How does a small helical protein hold on to a surface built from β-strands and loops? This site, on a fibronectin type-III domain of human Tenascin-R, mixes aromatic and aliphatic side chains with acidic and polar ones. A binder must cover the greasy parts while replacing the hydrogen bonds that the polar parts make with water.

Target: GPTQILVRDVSDTVAFVEWIPPRAKVDFILLKYGLVGGEGGRTTFRLQPPLSQYSVQALRPGSRYEVSVSAVRGTNESDSATTQFTTEID

Starting binder: MSKKELIDVVIDILERILDDPALARYFDKDDDPVKQNAFFMKILRIVQKVAKKNGMTLSRPVHYSLADKIFQRLKRKYRRENQ

Here is the predicted structure of the unmutated complex.
Amino acid sequence: GPTQILVRDVSDTVAFVEWIPPRAKVDFILLKYGLVGGEGGRTTFRLQPPLSQYSVQALRPGSRYEVSVSAVRGTNESDSATTQFTTEID
Amino acid sequence: MSKKELIDVVIDILERILDDPALARYFDKDDDPVKQNAFFMKILRIVQKVAKKNGMTLSRPVHYSLADKIFQRLKRKYRRENQ
């Protein structure tokens, strides 16, 4: 599965997420993110390989987020690479 | 040039080079993340060009924040409620 998830260029409403893509062929990448302790639930995007970066938008300023990536082949989902970041205040 | 003025200029540019159907397609209700990413990257490039032309240097967080403000304003304007 994907490894070494890194978040950089964090602003008040955007975070640039990158990861090392899986070595094996996969059907798609799952990018998931949401507030830590998260009453808002999580947002999930299906991304096509070999995409290894994505800018998550429309984030709440001054807030702690968790983001994860995993990969799917058939019915199998890999372990996730997960990290946290905090958006800047507005 | 203020950040507000930069946002307005970039939106004006995008509305001149894309017609209403093209803008609406970026914001279809199925929210294709590939289309969203491509459009966000286009906004980032235009923000940088306009900023450079006007002698502005943007930090990367400010660059991304402004691009997102532009994206969300266009999304509110062109997204169809009944799609």
């Amino acid at each position: 599965g994907p490894t070494q998830i890194l978040v950089r260029d964090v602003s008040d409403t955007v975070a640039f997420v990158e990861w090392i893509p899986p070595r094996a062929k996969v059907d798609f990448i799952l990018l998931k993110y949401g507030l830590v302790g998260g009453e808002g639930g999580r947002t999930t995007f299906r991304l096509q390989p070999p995409l290894s970066q994505y800018s998550v938008q429309a984030l709440r300023p001054g807030s702690r987020y968790e983001v994860s990536v995993s990969a799917v082949r058939g019915t199998n989902e890999s372990d996730s690479a997960t990290t946290q970041f905090t958006t800047e205040i507005d | 040039m203020s950040k507000k003025e930069l946002i307005d200029v970039v939106i004006d540019i995008l509305e001149r080079i894309l017609d209403d159907p093209a803008l609406a397609r970026y914001f279809d209700k199925d929210d294709d993340p590939v289309k969203q990413n491509a459009f966000f990257m286009k906004i980032l490039r235009i923000v940088q060009k306009v900023a450079k032309k006007n002698g502005m240097t943007l930090s990367r967080p400010v660059h991304y924040s402004l691009a997102d403000k532009i994206f969300q304003r266009l999304k509110r304007k062109y997204r169809r409620e009944n799609q």

All structures and binding effects here are computed predictions, not laboratory measurements. Each round mutates the reference, the best design so far.

## Round 1: position 37

Problem: Is the interaction likely to be reinforced by N37->H, in the binder's helix 3?

Solution: Yes, likely reinforced. Asparagine rests against target Y54. Histidine keeps that contact and reaches target S55, hydrogen bonding to its side chain and backbone. A ring that both packs and bonds seems to suit this strand. The variant becomes the reference.

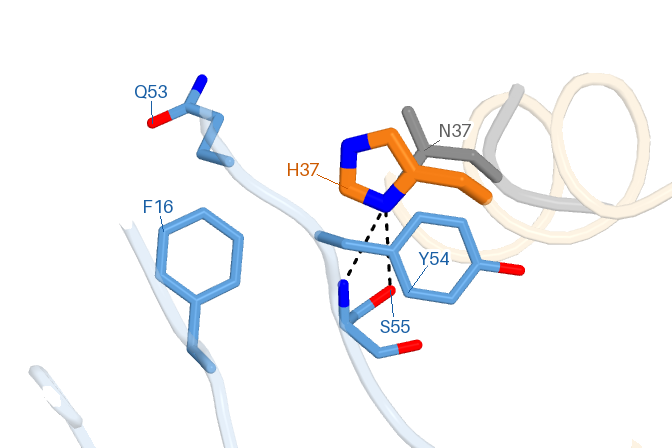
N37->H near target Y54 and S55, with the old side chain gray, the new one orange and target residues blue. In every panel, a dashed line is a polar contact in that particular model; the text counts only contacts that most of the models share.

## Round 2: positions 65 and 68

Problem: If S65->T/D68->E, in helix 4, were the only difference, would binding remain the same?

Solution: No, it is predicted to fall sharply. In the reference, S65 hydrogen bonds to target D12, and D68 to target T13, Q57 and the A58 backbone. The variant cannot be placed reliably. Extra bulk may disrupt this network, but neither mutation can be blamed individually.

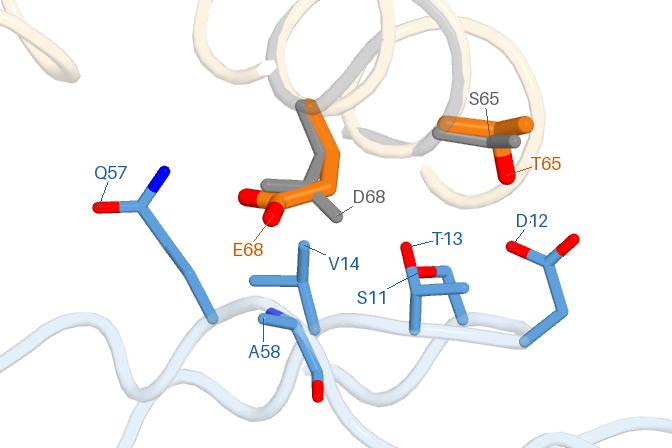
S65->T/D68->E laid onto the reference pose, near target D12, T13, Q57 and A58.

## Round 3: position 33

Problem: Is binding preserved with P33->G, in helix 3?

Solution: No, predicted binding is reduced. Proline nestles against target F45, L47 and Y54, with a backbone hydrogen bond to Y54. Glycine only grazes the patch, and binder H37 loses target S55. The ring probably supplies both nonpolar surface and rigidity.

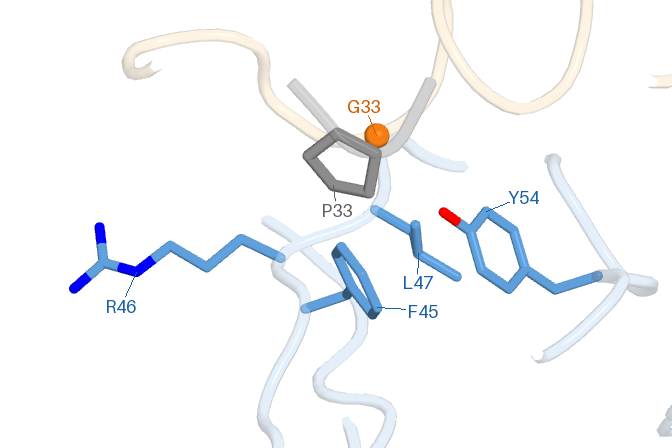
P33->G near target F45, L47 and Y54.

## Round 4: positions 61 and 71

Problem: What's the likely effect of P61->R/F71->M, in helix 4?

Solution: Likely no real change in binding. Arginine keeps proline's contacts with target S11 and E88, adding a salt bridge to E88 and a hydrogen bond to the I89 backbone. Methionine loosens phenylalanine's contact with target Q57, and binder D68 loses its bond to Q57. Gains and losses may cancel. The reference stays.

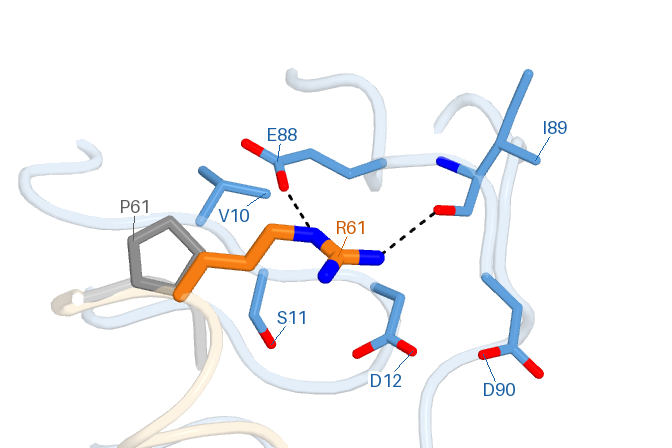
P61->R near target S11, E88 and I89.

## Round 5: position 61

Problem: Is P61->R alone bad news for binding?

Solution: Yes, predicted binding suffers badly. Proline's contacts with target S11 and E88 give way to an uncertain binding mode. This casts doubt on arginine as a gain in round 4, and the contacts don't explain the difference.

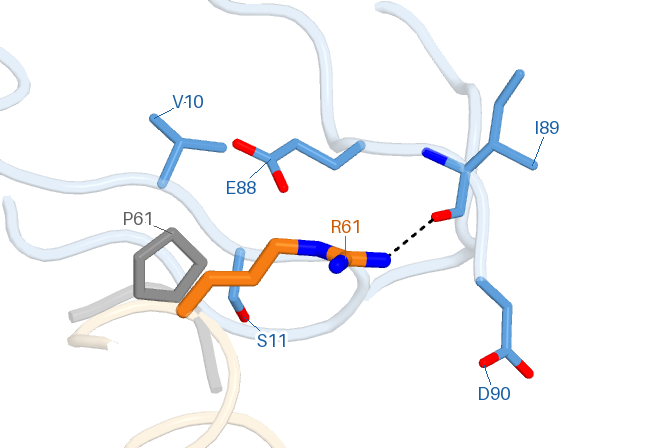
P61->R near target S11, E88 and I89.

## Round 6: position 72

Problem: Is the interaction likely to be reinforced by Q72->S, in helix 4?

Solution: No, likely severely undermined, with no dependable docking. Glutamine only brushes target Q57 and A58, too little to explain the loss.

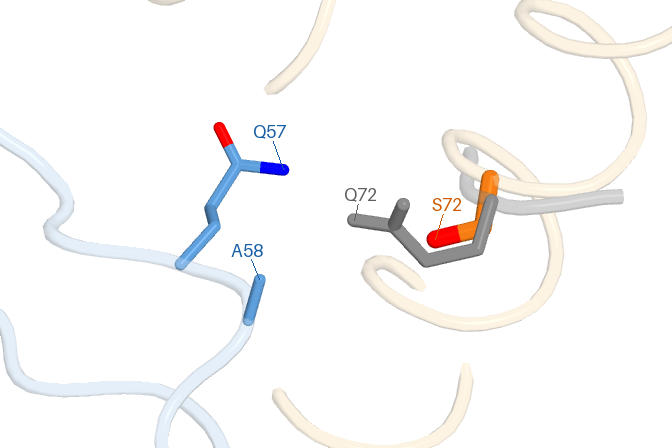
Q72->S near target Q57 and A58.

## Round 7: position 61

Problem: With P61->K as the only difference, would binding remain the same?

Solution: No, it is expected to decrease. Proline lies against target S11 and E88, whereas the lysine variant's placement is uncertain. A nearby acid apparently does not guarantee that a positive charge helps.

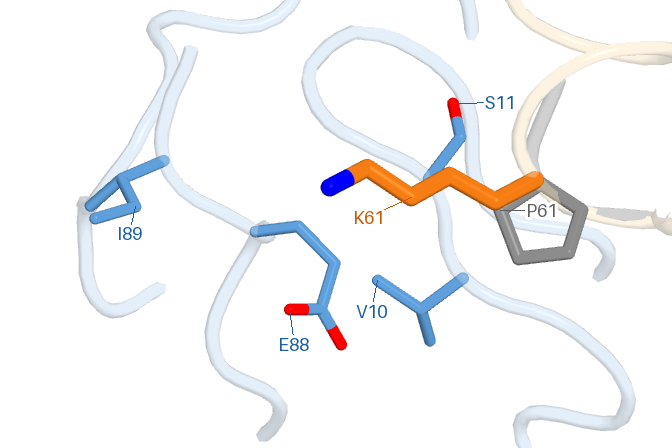
P61->K near target S11 and E88.

## Round 8: position 64

Problem: Is binding preserved with Y64->A, in helix 4?

Solution: Preserved and greatly improved, in the model. Tyrosine touches target D9, V14 and F16, and alanine keeps V14 and F16. Binder F40 and L44 now reach target F16, and binder V34 meets target L47. The bulky ring probably held helix 3 away from the surface. This variant becomes the reference.

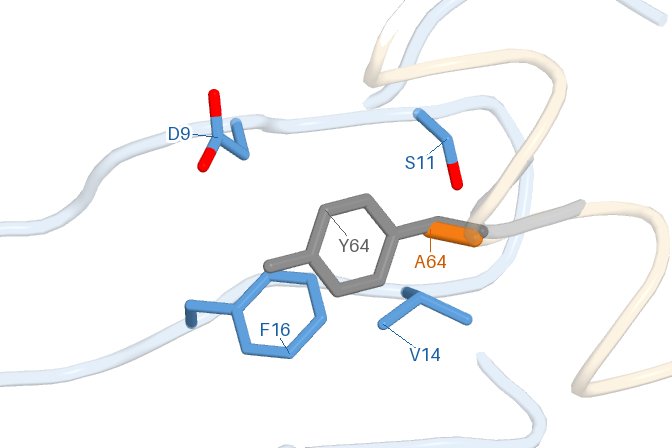
Y64->A near target D9, V14 and F16.

## Round 9: positions 61 and 71

Problem: What's the likely effect of P61->A/F71->R?

Solution: Likely a large loss in binding, with no trustworthy pose. The pair replaces the rings lying against target S11 and E88 (P61) and target Q57 (F71). Either change could be responsible.

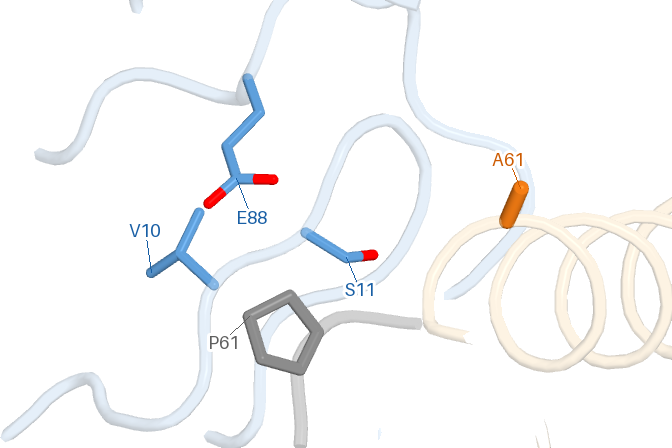
P61->A laid onto the reference pose, near target S11 and E88.

## Round 10: position 68

Problem: Does D68->N spell trouble for binding?

Solution: Yes, predicted binding drops steeply, and the pose becomes uncertain. Asparagine is about aspartate's size, but neutral, with a hydrogen bond donor replacing an acceptor. The network with target T13, Q57 and A58 probably needs the carboxylate.

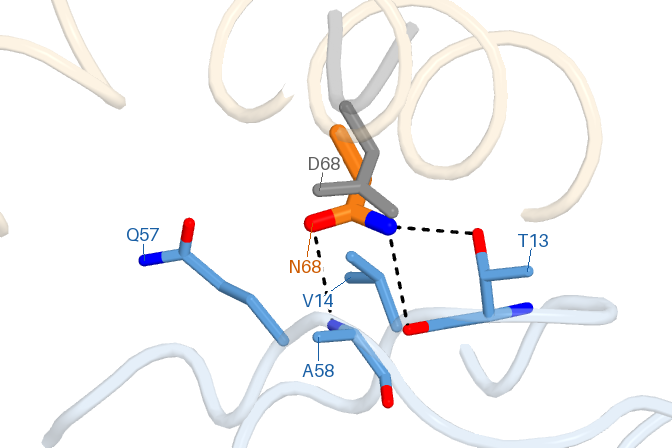
D68->N near target T13, Q57 and A58.

## Round 11: position 40

Problem: Is the interaction likely to be reinforced by F40->Y, in helix 3?

Solution: No, likely badly undermined. Tyrosine keeps phenylalanine's contacts with target V14, S55 and Q57 but loses F16. Although binder D68 gains packing with Q57, L44 leaves F16, V34 leaves L47, and H37 loses a bond to S55. The added hydroxyl plausibly shifts the helix.

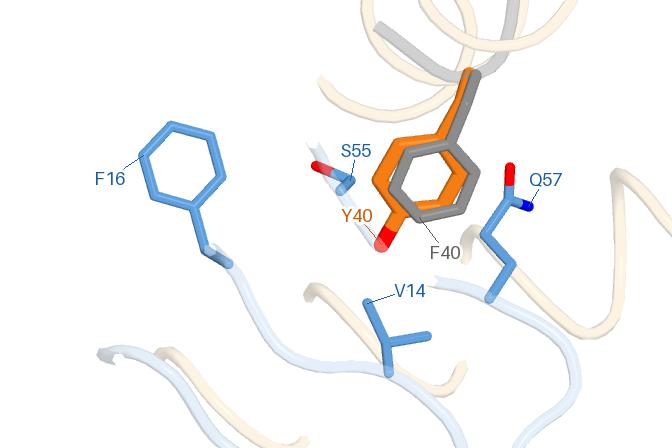
F40->Y near target V14, F16, S55 and Q57.

## Round 12: positions 7 and 34

Problem: If I7->A/V34->Q were the only difference, would binding remain the same?

Solution: No, it is predicted to increase. In helix 3, valine touches target L47, whereas glutamine lies along target Q48 and L51 and hydrogen bonds to the Q48 backbone. Position 7, in helix 1, makes no lasting target contact either way. Glutamine's polar reach is a plausible cause, but neither mutation is tested alone. Both enter the reference.

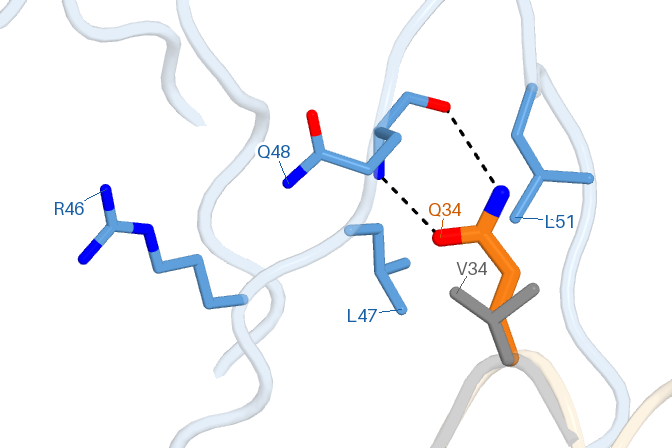
V34->Q near target L47, Q48 and L51.

## Round 13: position 61

Problem: Is binding preserved with P61->R in this new reference?

Solution: No, modelled binding is reduced. Proline now touches target D9 and S11. Arginine trades D9 for E88 and a bond to the I89 backbone, while binder S65 gains a bond to target S11. These additions may not repay the loss of proline's rigidity.

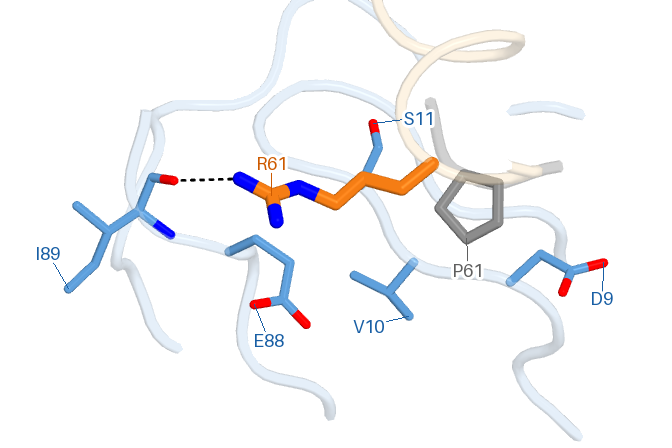
P61->R near target D9, S11, E88 and I89.

## Round 14: position 33

Problem: What's the likely effect of P33->D?

Solution: Likely a large loss in binding. Aspartate retains contact with target F45 and the backbone bond to Y54, but stops packing against L47 and Y54. A charge is probably costly on this nonpolar patch.

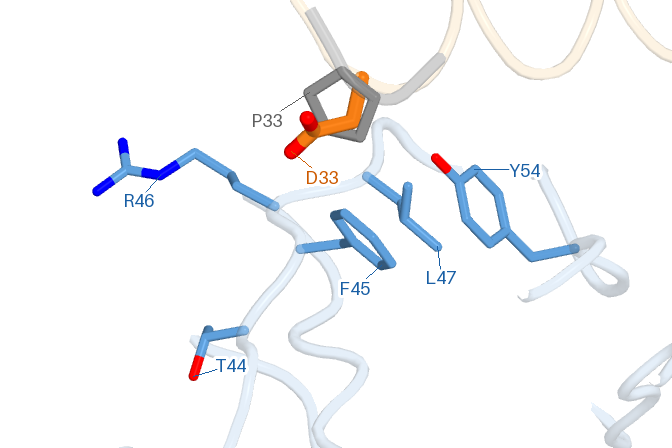
P33->D near target F45, L47 and Y54.

## Round 15: position 33

Problem: Is P33->V bad news for binding?

Solution: Yes, predicted binding suffers. Valine keeps target F45 and Y54, including the backbone bond, but misses L47. All three replacements give up close contact with L47, suggesting that proline's shape matters alongside its nonpolar character.

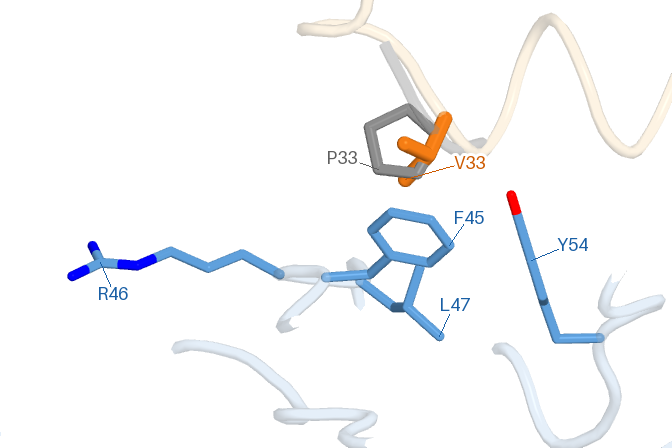
P33->V near target F45, L47 and Y54.

## Round 16: positions 53 and 61

Problem: Is the interaction likely to be reinforced by K53->E/P61->R?

Solution: No, likely undermined. Binder position 53, in helix 3, has no stable target contact before or after. Arginine repeats the changes of round 13, again giving up target D9, and adds a salt bridge to E88. Even with that bridge, the pair trails the reference.

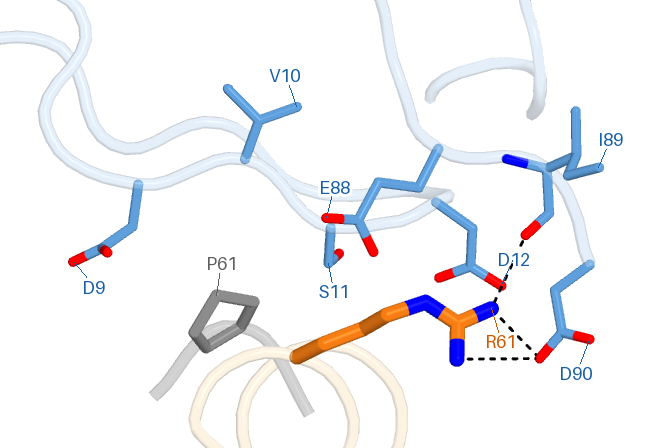
P61->R near target D9, S11, E88 and I89.

## Round 17: position 68

Problem: With D68->S as the only difference, would binding remain the same?

Solution: No, it is expected to fall sharply. Serine only skims target T13, V14 and Q57, losing aspartate's bonds to T13, Q57 and the A58 backbone. Both reach and charge appear to matter.

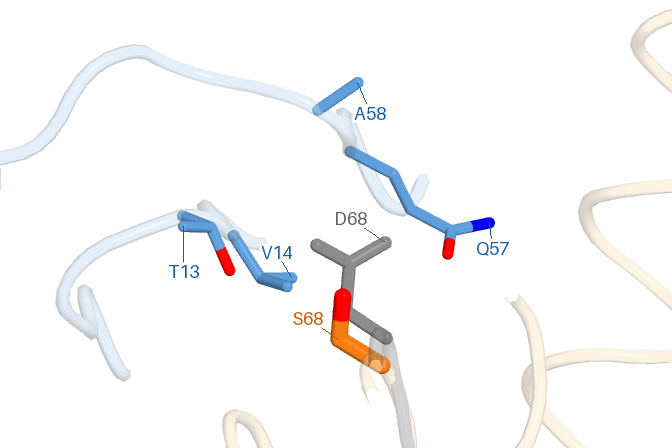
D68->S near target T13, V14, Q57 and A58.

## What the target wants

The best design comes from round 12 and carries I7->A/V34->Q/N37->H/Y64->A. It has a confidently modelled interface and is predicted to bind far better than the start.

Final binder: MSKKELADVVIDILERILDDPALARYFDKDDDPQKQHAFFMKILRIVQKVAKKNGMTLSRPVHASLADKIFQRLKRKYRRENQ

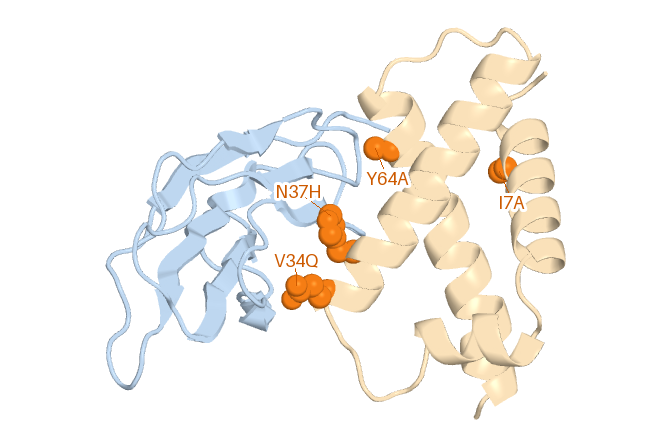
The final complex, with the target pale blue, the binder pale orange and side chains that differ from the start as orange spheres.

On the binder's helix 3, the predictions favor proline at 33 against target F45, L47 and Y54, and histidine at 37 bonding to target S55. Glutamine at 34 may help by reaching the target's Q48 backbone. Binder F40 and L44 cover target F16, apparently given room by a small residue at 64.

On helix 4, they favor aspartate at 68 for target T13, Q57 and A58, and keeping P61 and Q72. In the final model, binder R60 pairs with target D9, S65 and K69 engage target D12, and F71 rests on target Q57, though none of these four is tested alone.

The predictions argue against a bulky ring at 64, a hydroxyl on the ring at 40, a neutral replacement at 68, a long basic side chain at 61, and any of the tested substitutes for proline at 33, especially the charged one.